# A minibinder against CobZ, edit by edit

The starting design was a 93-residue minibinder that laid its first helix and first strand against CobZ, an archaeal alpha-ribazole phosphatase.

Target sequence: MKIKEMLESKGISIEKIISAAMQMHVPHPGVETKEEARKIFGMELEHALADPNLCALIYAGIAIERDVDKGLIFFEDRYDLDDASLIADEVLGMSISKYIGGYKGLFEYIRCDKSKPGIVAELGPFMDDVVAGLIGGISANMYDAGLRKNRERQE

Starting design: GNSDRVFFRLLLRAAEIAFNAMEDETDSDDFYMLGAAVSYSDDDDDDDDVSVSVAGLFYSASEDEYYAVYVKLTYDDDDDEISVAYYVVSLNQ

Predicted starting complex, target first:
Amino acid sequence: MKIKEMLESKGISIEKIISAAMQMHVPHPGVETKEEARKIFGMELEHALADPNLCALIYAGIAIERDVDKGLIFFEDRYDLDDASLIADEVLGMSISKYIGGYKGLFEYIRCDKSKPGIVAELGPFMDDVVAGLIGGISANMYDAGLRKNRERQE
Amino acid sequence: GNSDRVFFRLLLRAAEIAFNAMEDETDSDDFYMLGAAVSYSDDDDDDDDVSVSVAGLFYSASEDEYYAVYVKLTYDDDDDEISVAYYVVSLNQ
């Protein structure tokens, strides 16, 4: 099954991802309007979803949340292990955003996770971090692309 | 190892502090990072401290200004404490 079809089976369409990202769009040179941002974000999202490594990370979030929902697995906080509280969902979101857009992607993931735009506010604990990670990484790449475009015009 | 787990937690926390610092400084969330330098230190044999430093360049649309943000988190394994140093400075256009 293709990753887009797997996301759609969880109620996560490409349009919903783009719409959530546009709620937090910051105008900048090369990407001044939401219309421009929507176009560039959409192209960057399509590019990212063609990467099998990213697809594997997205699938991991889908599979984990599905199996927890089915009662096939569960995680409990382990107070008897120092710093063993569950943050695997955040590690997954960090990894996705950083893989796509580096440390700028990581920061944008934090901004997205705090604002919880659109579909992100409706998702479970693993999938909200997966989608926030996608939005963060892709948005950081969009800002970079806009800056390169603007710099090239000025030379 | 154990320091790698602490590093991931400190990095996540440093990014959150940077976000909060920018939000407090600009009274808005309309900003994005233009560049970052991140360093990780697992200092020498006599010091079990783990530190993460984030130096970020941000643009704020609400202020139409550039900002430098610095965050340094240090975990002292002996005291089980996190010390925080950060600042935000407007880079004036």
């Amino acid at each position: 099954m293709k990753i887009k079809e797997m996301l759609e089976s969880k109620g996560i369409s490409i349009e919903k991802i783009i719409s959530a990202a546009m709620q937090m769009h910051v105008p900048h040179p090369g990407v001044e309007t939401k219309e421009e941002a929507r176009k560039i974000f959409g192209m960057e999202l399509e590019h990212a979803l063609a990467d099998p490594n990213l697809c594997a990370l997205i699938y991991a979030g889908i599979a984990i949340e599905r199996d927890v929902d089915k009662g096939l697995i569960f995680f409990e906080d382990r107070y008897d292990l120092d710093d063993a509280s569950l943050i695997a969902d955040e590690v997954l979101g960090m990894s996705i955003s950083k893989y796509i857009g580096g440390y700028k992607g990581l920061f944008e993931y934090i901004r997205c996770d705090k604002s919880k735009p659109g579909i992100v506010a409706e998702l479970g604990p693993f999938m909200d971090d997966v989608v926030a990670g996608l939005i963060g990484g892709i948005s950081a790449n969009m800002y970079d692309a806009g800056l390169r475009k603007n710099r090239e015009r000025q030379e | 190892g154990n320091s790698d787990r602490v590093f991931f937690r400190l990095l996540l926390r440093a990014a959150e502090i940077a976000f909060n610092a920018m939000e407090d400084e600009t009274d808005s969330d309309d900003f994005y990072m233009l560049g970052a330098a991140v360093s990780y230190s697992d200092d020498d044999d006599d010091d079990d401290d783990v530190s993460v430093s984030v130096a970020g360049l941000f643009y704020s649309a609400s202020e139409d200004e550039y900002y430098a943000v610095y965050v340094k988190l240090t975990y002292d394994d002996d005291d089980d404490e996190i010390s925080v140093a950060y600042y935000v400075v407007s880079l004036n256009q």

Along the binder's helix, Phe8, Leu11, Leu12, Ala15 and Phe19 covered a helical surface of the target that included Glu90, Met94, Leu106, Phe107 and Ile110. On the binder's strand, Phe31 and Met33 also met target Phe107, while Tyr32 reached a target loop carrying Val26 and His28. All structures and outcomes here were computed, not measured.

Each trial edited the working design, meaning the best binder so far. Edited residues always belong to the binder.

## The first helix and first strand

Trial 1 made Glu16Pro in the helix, where the glutamate lay against target Ile110 and Lys114, near the like charge of target Glu90. The variant's bond with the target was predicted to be far weaker than the working design's. No reliable pose emerged. Proline lacks a backbone amide hydrogen and probably disrupted the helix.

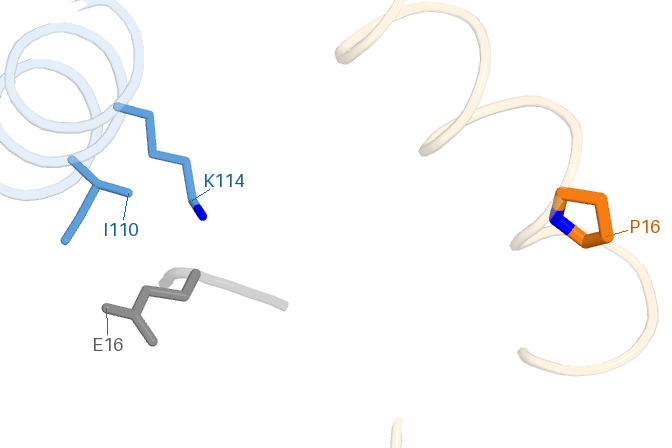
Glu16Pro overlaid on the earlier pose near target Ile110 and Lys114, with the old side chain gray, the new one orange and target residues blue. Dashes in these pictures mark polar contacts in a single prediction; the text goes by what most predictions agree on, which may be fewer bonds.

Trial 2 made Met33Val, replacing a strand residue that rested on target Lys104 and Phe107. This likely made a far looser binder, one that could not be placed with confidence. In this setting, the interface may have depended on methionine's longer reach.

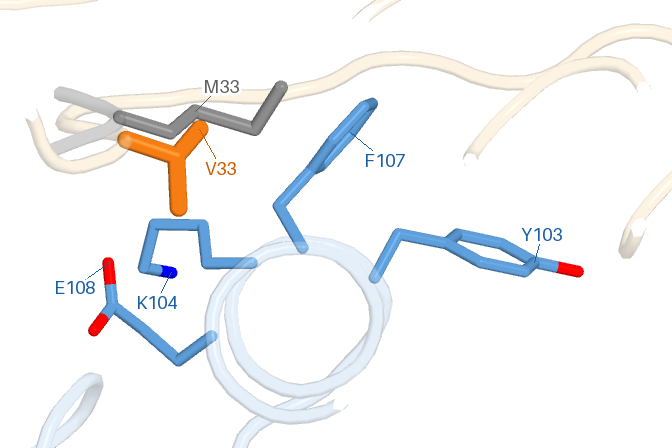
Met33Val beside target Tyr103, Lys104, Phe107 and Glu108.

Trial 3 combined Leu11Ser/Phe31Met/Leu34Asp/Tyr59Glu. Leu11 touched target Leu106, and Phe31 met target Phe107 and made a backbone hydrogen bond to target Arg111. Leu34 and Tyr59, on the first and second strands, only grazed the target. Predicted affinity fell sharply, and the pose became uncertain. Trading hydrophobic side chains for polar or charged ones was a plausible cause, though no single edit could be blamed.

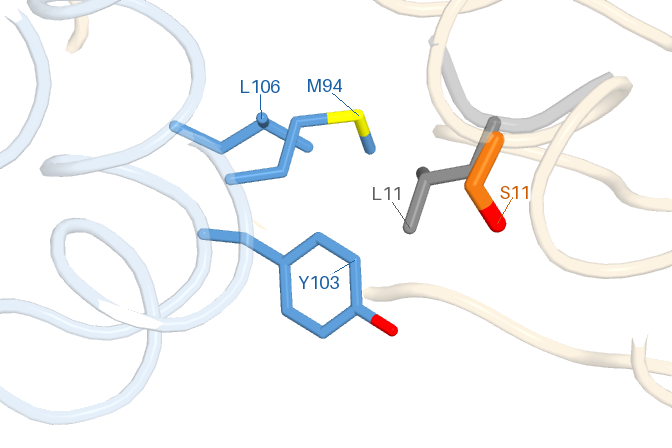
Leu11Ser near target Met94, Tyr103 and Leu106.

Trial 4 made Ala36Val on the first strand, where alanine just brushed target Tyr103. The variant outperformed the working design in the prediction, and the edit was carried forward. Val36 now packed against that tyrosine. Its extra methyl groups probably filled a gap beside the ring, and valine also suits a strand.

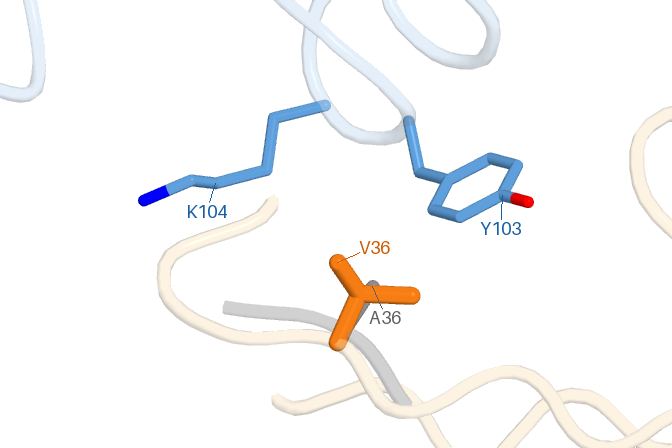
Ala36Val beside target Tyr103 and Lys104.

## The helix facing target Glu90 and Met94

Trial 5 made Arg13Tyr at a helix position with no steady hold on the target. The modelled bond was far weaker than in the working design. Tyr13 found no lasting partner either. Elsewhere, binder Leu11 and Ala15 shifted onto target Phe107, and binder Glu23 gained a salt bridge to target Lys114. These contacts did not explain so large a loss.

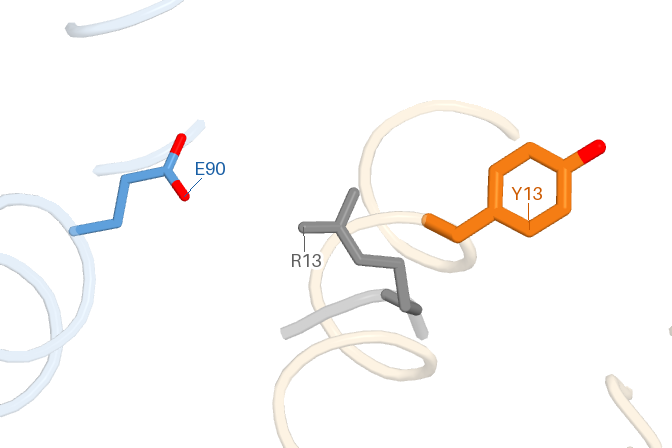
Arg13Tyr shown with target Glu90.

Trial 6 applied Arg9Leu/Leu11Met/Ala15Tyr/Glu16Ile along the helix. Arg9 hydrogen-bonded to the backbone of target Ser85 and lay on target Ile87. Leu11 touched target Tyr103 and Leu106, Ala15 shared that leucine, and Glu16 met target Ile110. The set likely made the binder far looser, and no dependable pose was found. A tyrosine may have been too bulky for alanine's space, but that edit was not tested alone.

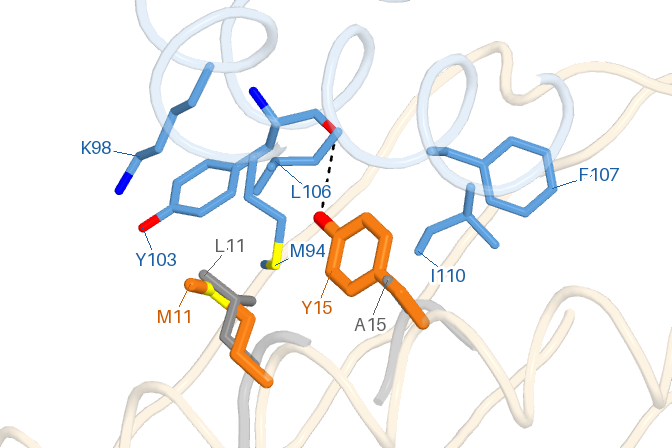
Ala15Tyr and Leu11Met near target Met94, Tyr103, Leu106, Phe107 and Ile110.

Trial 7 applied Phe8Tyr/Arg9Lys/Leu12Lys/Phe19Tyr to the same helix. Phe8 touched target Met94, Arg9 held target Ser85 and Ile87, and Leu12 lay against target Glu90. Phe19 sat among target Phe107, Ile110, Arg111 and Lys114. Predicted affinity stayed about where it was, so the edits were not kept.

The pose shifted nonetheless. Tyr8 added target Val91, Lys9 and Lys12 formed salt bridges with target Asp83 and Glu90 respectively, and Tyr19 hydrogen-bonded to the backbone of target Phe107 and Glu108. Lost packing at binder Ala15 and Glu16, or the cost of stripping water from polar groups, may have offset these gains.

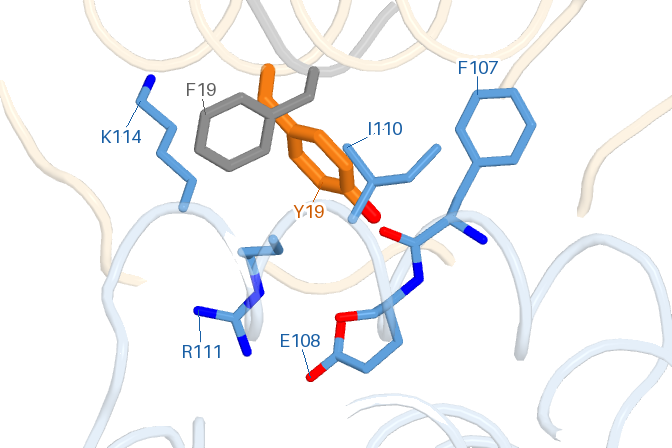
Phe19Tyr among target Phe107, Glu108, Ile110, Arg111 and Lys114.

## Target Phe107 and its surroundings

Trial 8 combined Leu12Phe/Tyr32Phe/Leu34Tyr/Phe58Tyr. Leu12 touched target Glu90, and Tyr32 met target Val26, His28 and Tyr143. Leu34 made a backbone hydrogen bond to target Lys104, while Phe58, on the second strand, leaned on target Phe107. The set was computed to underperform the working design by a wide margin, with no trustworthy pose. Rings replacing the leucines might have crowded the interface, although the individual effects could not be separated.

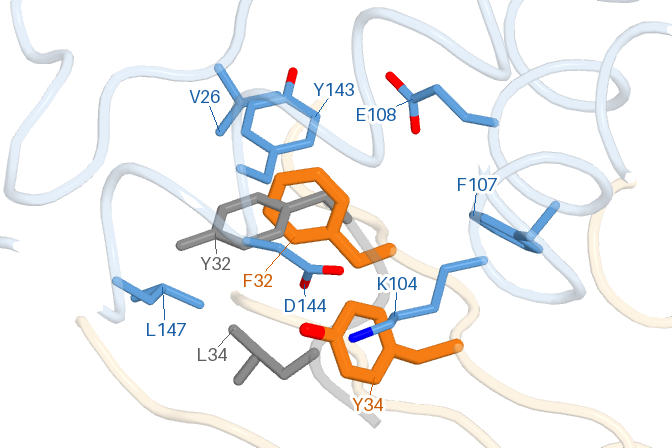
Tyr32Phe and Leu34Tyr overlaid on the earlier pose near target Val26, Lys104, Glu108 and Tyr143.

Trial 9 tried Met33Val with Val36 now present. The methionine still rested on target Lys104 and Phe107. The variant's predicted bond was far weaker than the working design's. Val33 kept both partners, but binder Phe8 lost target Met94 and binder Leu11 lost target Tyr103, while binder Ala15 and Ala18 settled on target Phe107. In this background, the shorter side chain may have changed how the helix was seated.

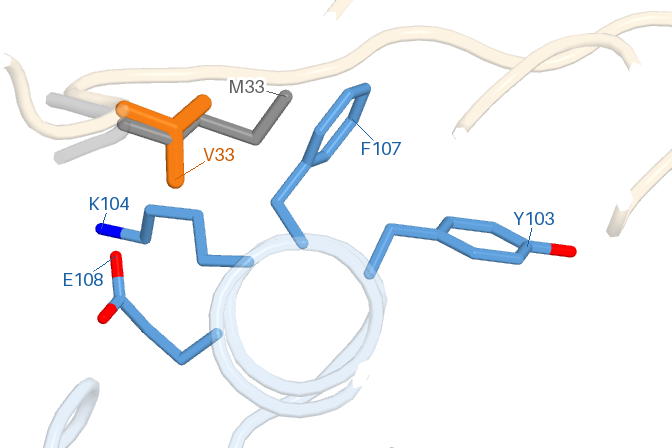
Met33Val with target Tyr103, Lys104, Phe107 and Glu108.

Trial 10 made Arg9Asn, changing the helix residue that reached target Ile87 and the backbone of target Ser85. This likely made a looser binder. Asn9 only skimmed target Ile87. Binder Phe19, Phe31 and Phe58 came off target Phe107, although binder Ala15 and Val54 moved onto it. Asparagine was perhaps too short to tether this pose to the target loop.

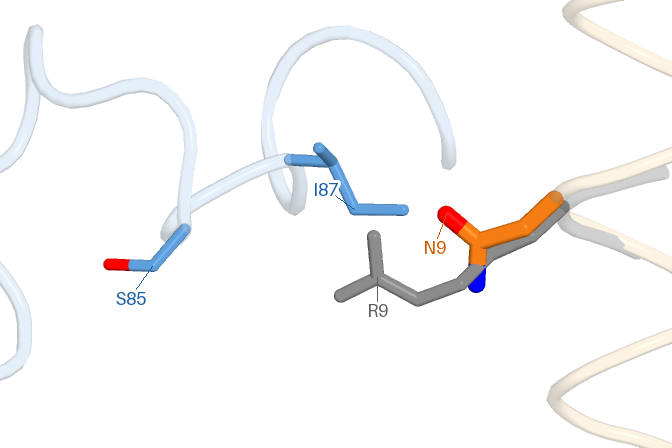
Arg9Asn beside target Ser85 and Ile87.

Trial 11 combined Phe8Tyr/Leu12Lys/Phe31Gln/Met33Val. On the helix, Phe8 touched target Met94 and Leu12 touched target Glu90. On the strand, Phe31 met target Phe107 and Arg111, and Met33 met target Lys104 and Phe107. Predicted affinity rose, and all four edits joined the working design.

Tyr8 covered target Val91 and Met94. Lys12 paired its charge with target Glu90 and laid its hydrocarbon stem along target Met94 and Ile110. Gln31 retained the backbone hydrogen bond to target Arg111, and Val33 stayed on target Phe107. Better helix anchoring may have made the methionine dispensable, but no single edit could take the credit. Met33Val, costly by itself, was acceptable in this company.

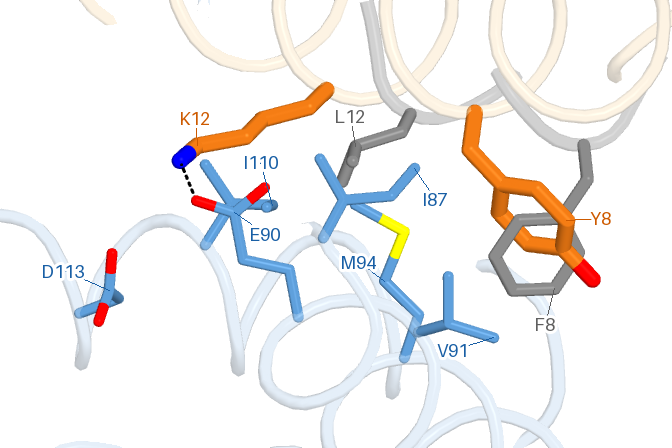
Leu12Lys and Phe8Tyr near target Ile87, Glu90, Val91, Met94 and Ile110.

## From target Val26 and His28 to Lys114

Trial 12 made Tyr32Val on the first strand, where the tyrosine now touched target Val26, Glu108 and Tyr143. The variant was predicted to outperform the working design and replaced it. Val32 kept target Val26 and Tyr143, while binder Val33 gained contact with target Lys104 and a backbone hydrogen bond to target Glu108. Binder Leu11 also regained target Tyr103. A smaller hydrophobic side chain probably let the strand settle closer.

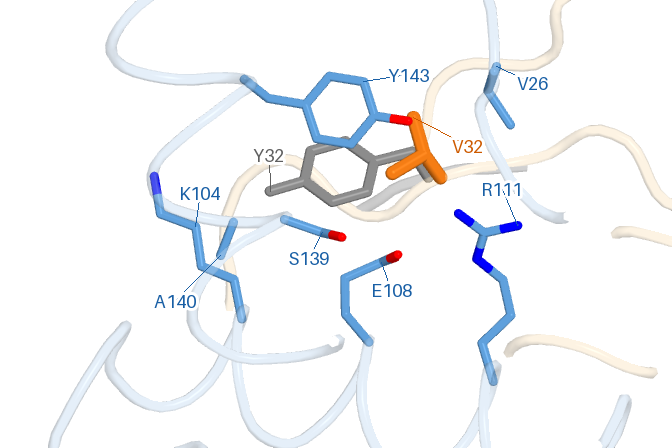
Tyr32Val among target Val26, Lys104, Glu108, Arg111 and Tyr143.

Trial 13 applied Asn20Asp/Gln31Ala/Gly35Asp/Val54Thr. Asn20, on the helix, hydrogen-bonded to target Lys114. Gln31 and Gly35 on the first strand hardly met the target, and Val54 on the second touched target Phe107. The modelled bond was about as strong as before, and the working design stood. Asp20 formed a salt bridge with target Lys114, Thr54 kept valine's contact, and Ala31 and Asp35 remained marginal. Binder Val33 lost its backbone hydrogen bond, which may have cancelled any gain.

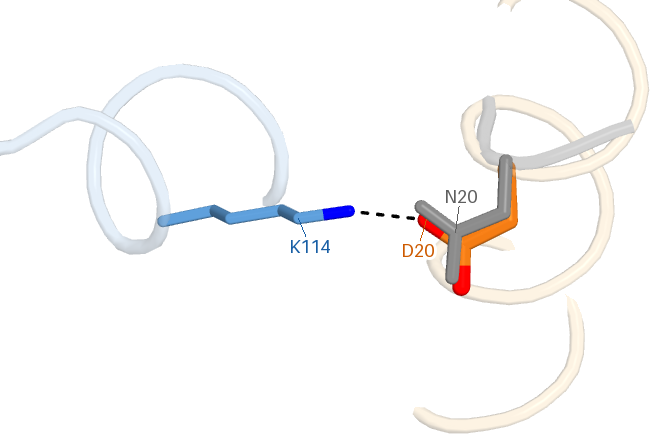
Asn20Asp beside target Lys114.

Trial 14 combined Tyr8His/Phe19Tyr/Val32Gln/Phe58Leu. Tyr8 covered target Val91 and Met94, Phe19 met target Phe107 and Arg111, and Val32 touched target Val26 and Tyr143. Phe58 only brushed target Phe107. The set likely made a far looser binder, whose placement was unresolved. More polar side chains at hydrophobic contacts offered a possible explanation for the group as a whole.

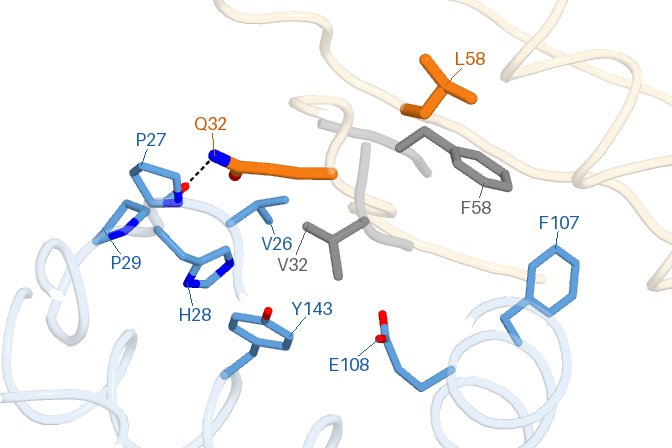
Val32Gln and Phe58Leu near target Val26, His28, Phe107 and Tyr143.

Trial 15 made Tyr59Phe on the second strand, where the tyrosine lay against target Val26 and His28. Predicted affinity fell. Phe59 kept both partners, so the contacts did not account for the loss, though the result suggested a role for the hydroxyl.

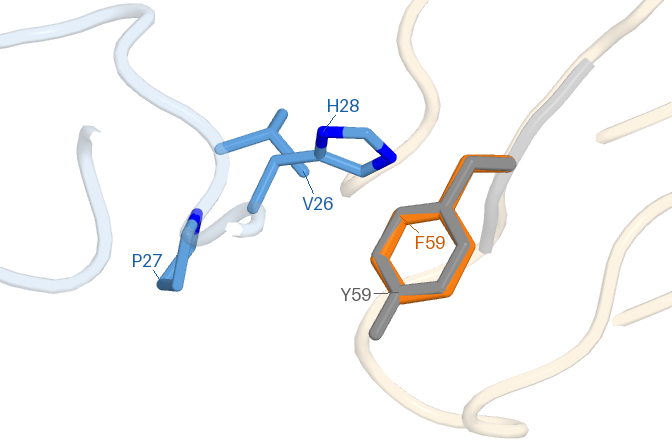
Tyr59Phe beside target Val26, Pro27 and His28.

Trial 16 made Tyr59Trp at that same contact with target Val26 and His28. The variant underperformed the working design in the prediction. Trp59 held target His28 but lost target Val26, and among other rearrangements binder Leu34 came off target His28. The larger ring may have fitted this loop less well than tyrosine.

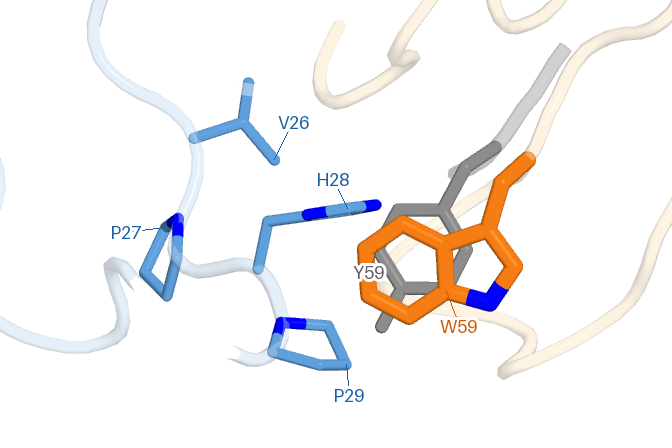
Tyr59Trp beside target Val26, Pro27, His28 and Pro29.

Trial 17 applied Arg9Tyr/Phe19Glu/Gln31Trp/Val32Gly. By then Arg9 only grazed target Asp83, as Gln31 did target Val26 and Arg111. Phe19 rested on target Phe107 and Arg111, and Val32 on target Val26 and Tyr143. The predicted bond was far weaker, and no convincing pose appeared. Removing hydrophobic packing from helix and strand together could have been responsible.

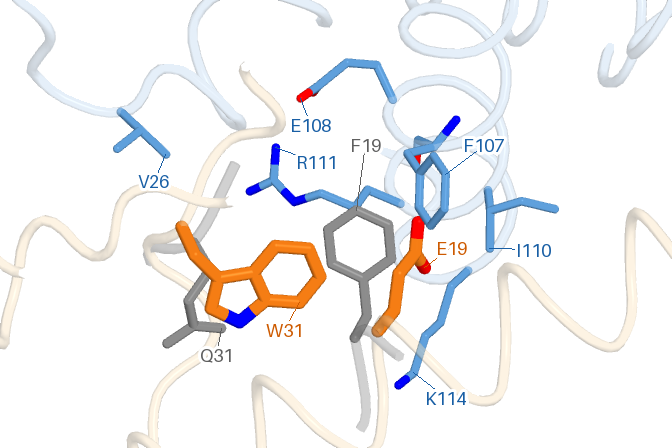
Phe19Glu and Gln31Trp near target Val26, Phe107, Arg111 and Lys114.

Trial 18 made Phe19Asp alone, replacing the helix's ring against target Phe107 and Arg111. This likely made the binder far looser. Asp19 still touched target Arg111 and gained a salt bridge to target Lys114, but it no longer covered target Phe107. The new charge pair apparently could not repay the lost aromatic packing.

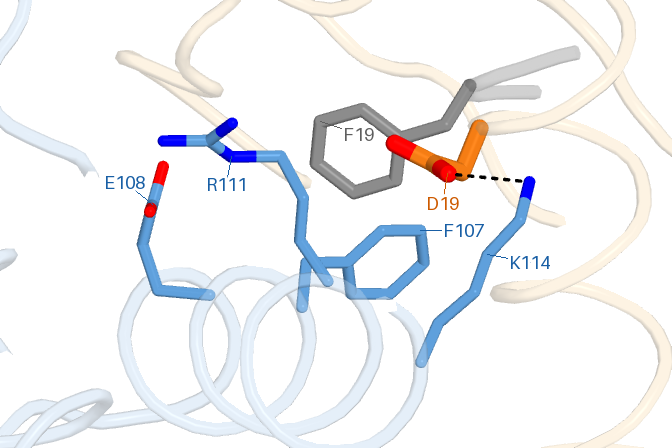
Phe19Asp among target Phe107, Glu108, Arg111 and Lys114.

## The whole interface

The best design came from trial 12 and carried Phe8Tyr/Leu12Lys/Phe31Gln/Tyr32Val/Met33Val/Ala36Val. It was predicted to bind far better than the starting design, with a confidently modelled interface.

Final design: GNSDRVFYRLLKRAAEIAFNAMEDETDSDDQVVLGVAVSYSDDDDDDDDVSVSVAGLFYSASEDEYYAVYVKLTYDDDDDEISVAYYVVSLNQ

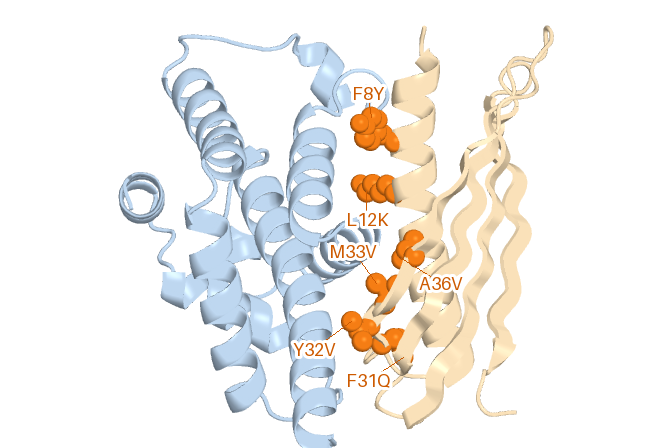
The final complex, with the target pale blue, the binder pale orange and side chains that differ from the start as orange spheres.

The predictions favored hydrophobic cover for target Tyr103, Leu106, Phe107 and Ile110. The binder's helix supplied Leu11, a small Ala15 and an aromatic Phe19, while its strands supplied compact valines at 33, 36, 38 and 54. Val33 was favored only alongside other edits. Toward target Val26, His28 and Tyr143, the preferred binder residues were a small hydrophobic one at 32 and tyrosine at 59.

Around this core, the favored design placed the Tyr8 ring over target Val91 and Met94 and the long, positive Lys12 against target Glu90. Binder Asn20 and Glu23 offered polar partners to target Lys114, while binder Arg5 and Tyr66 hydrogen-bonded to the backbone of target Ala84 and to target His28, respectively.

The predictions argued against proline within the binder's helix, asparagine at 9, tyrosine at 13, and phenylalanine or tryptophan at 59. They also strongly disfavored giving up the ring at binder position 19 for an acidic side chain, even when the exchange brought a salt bridge.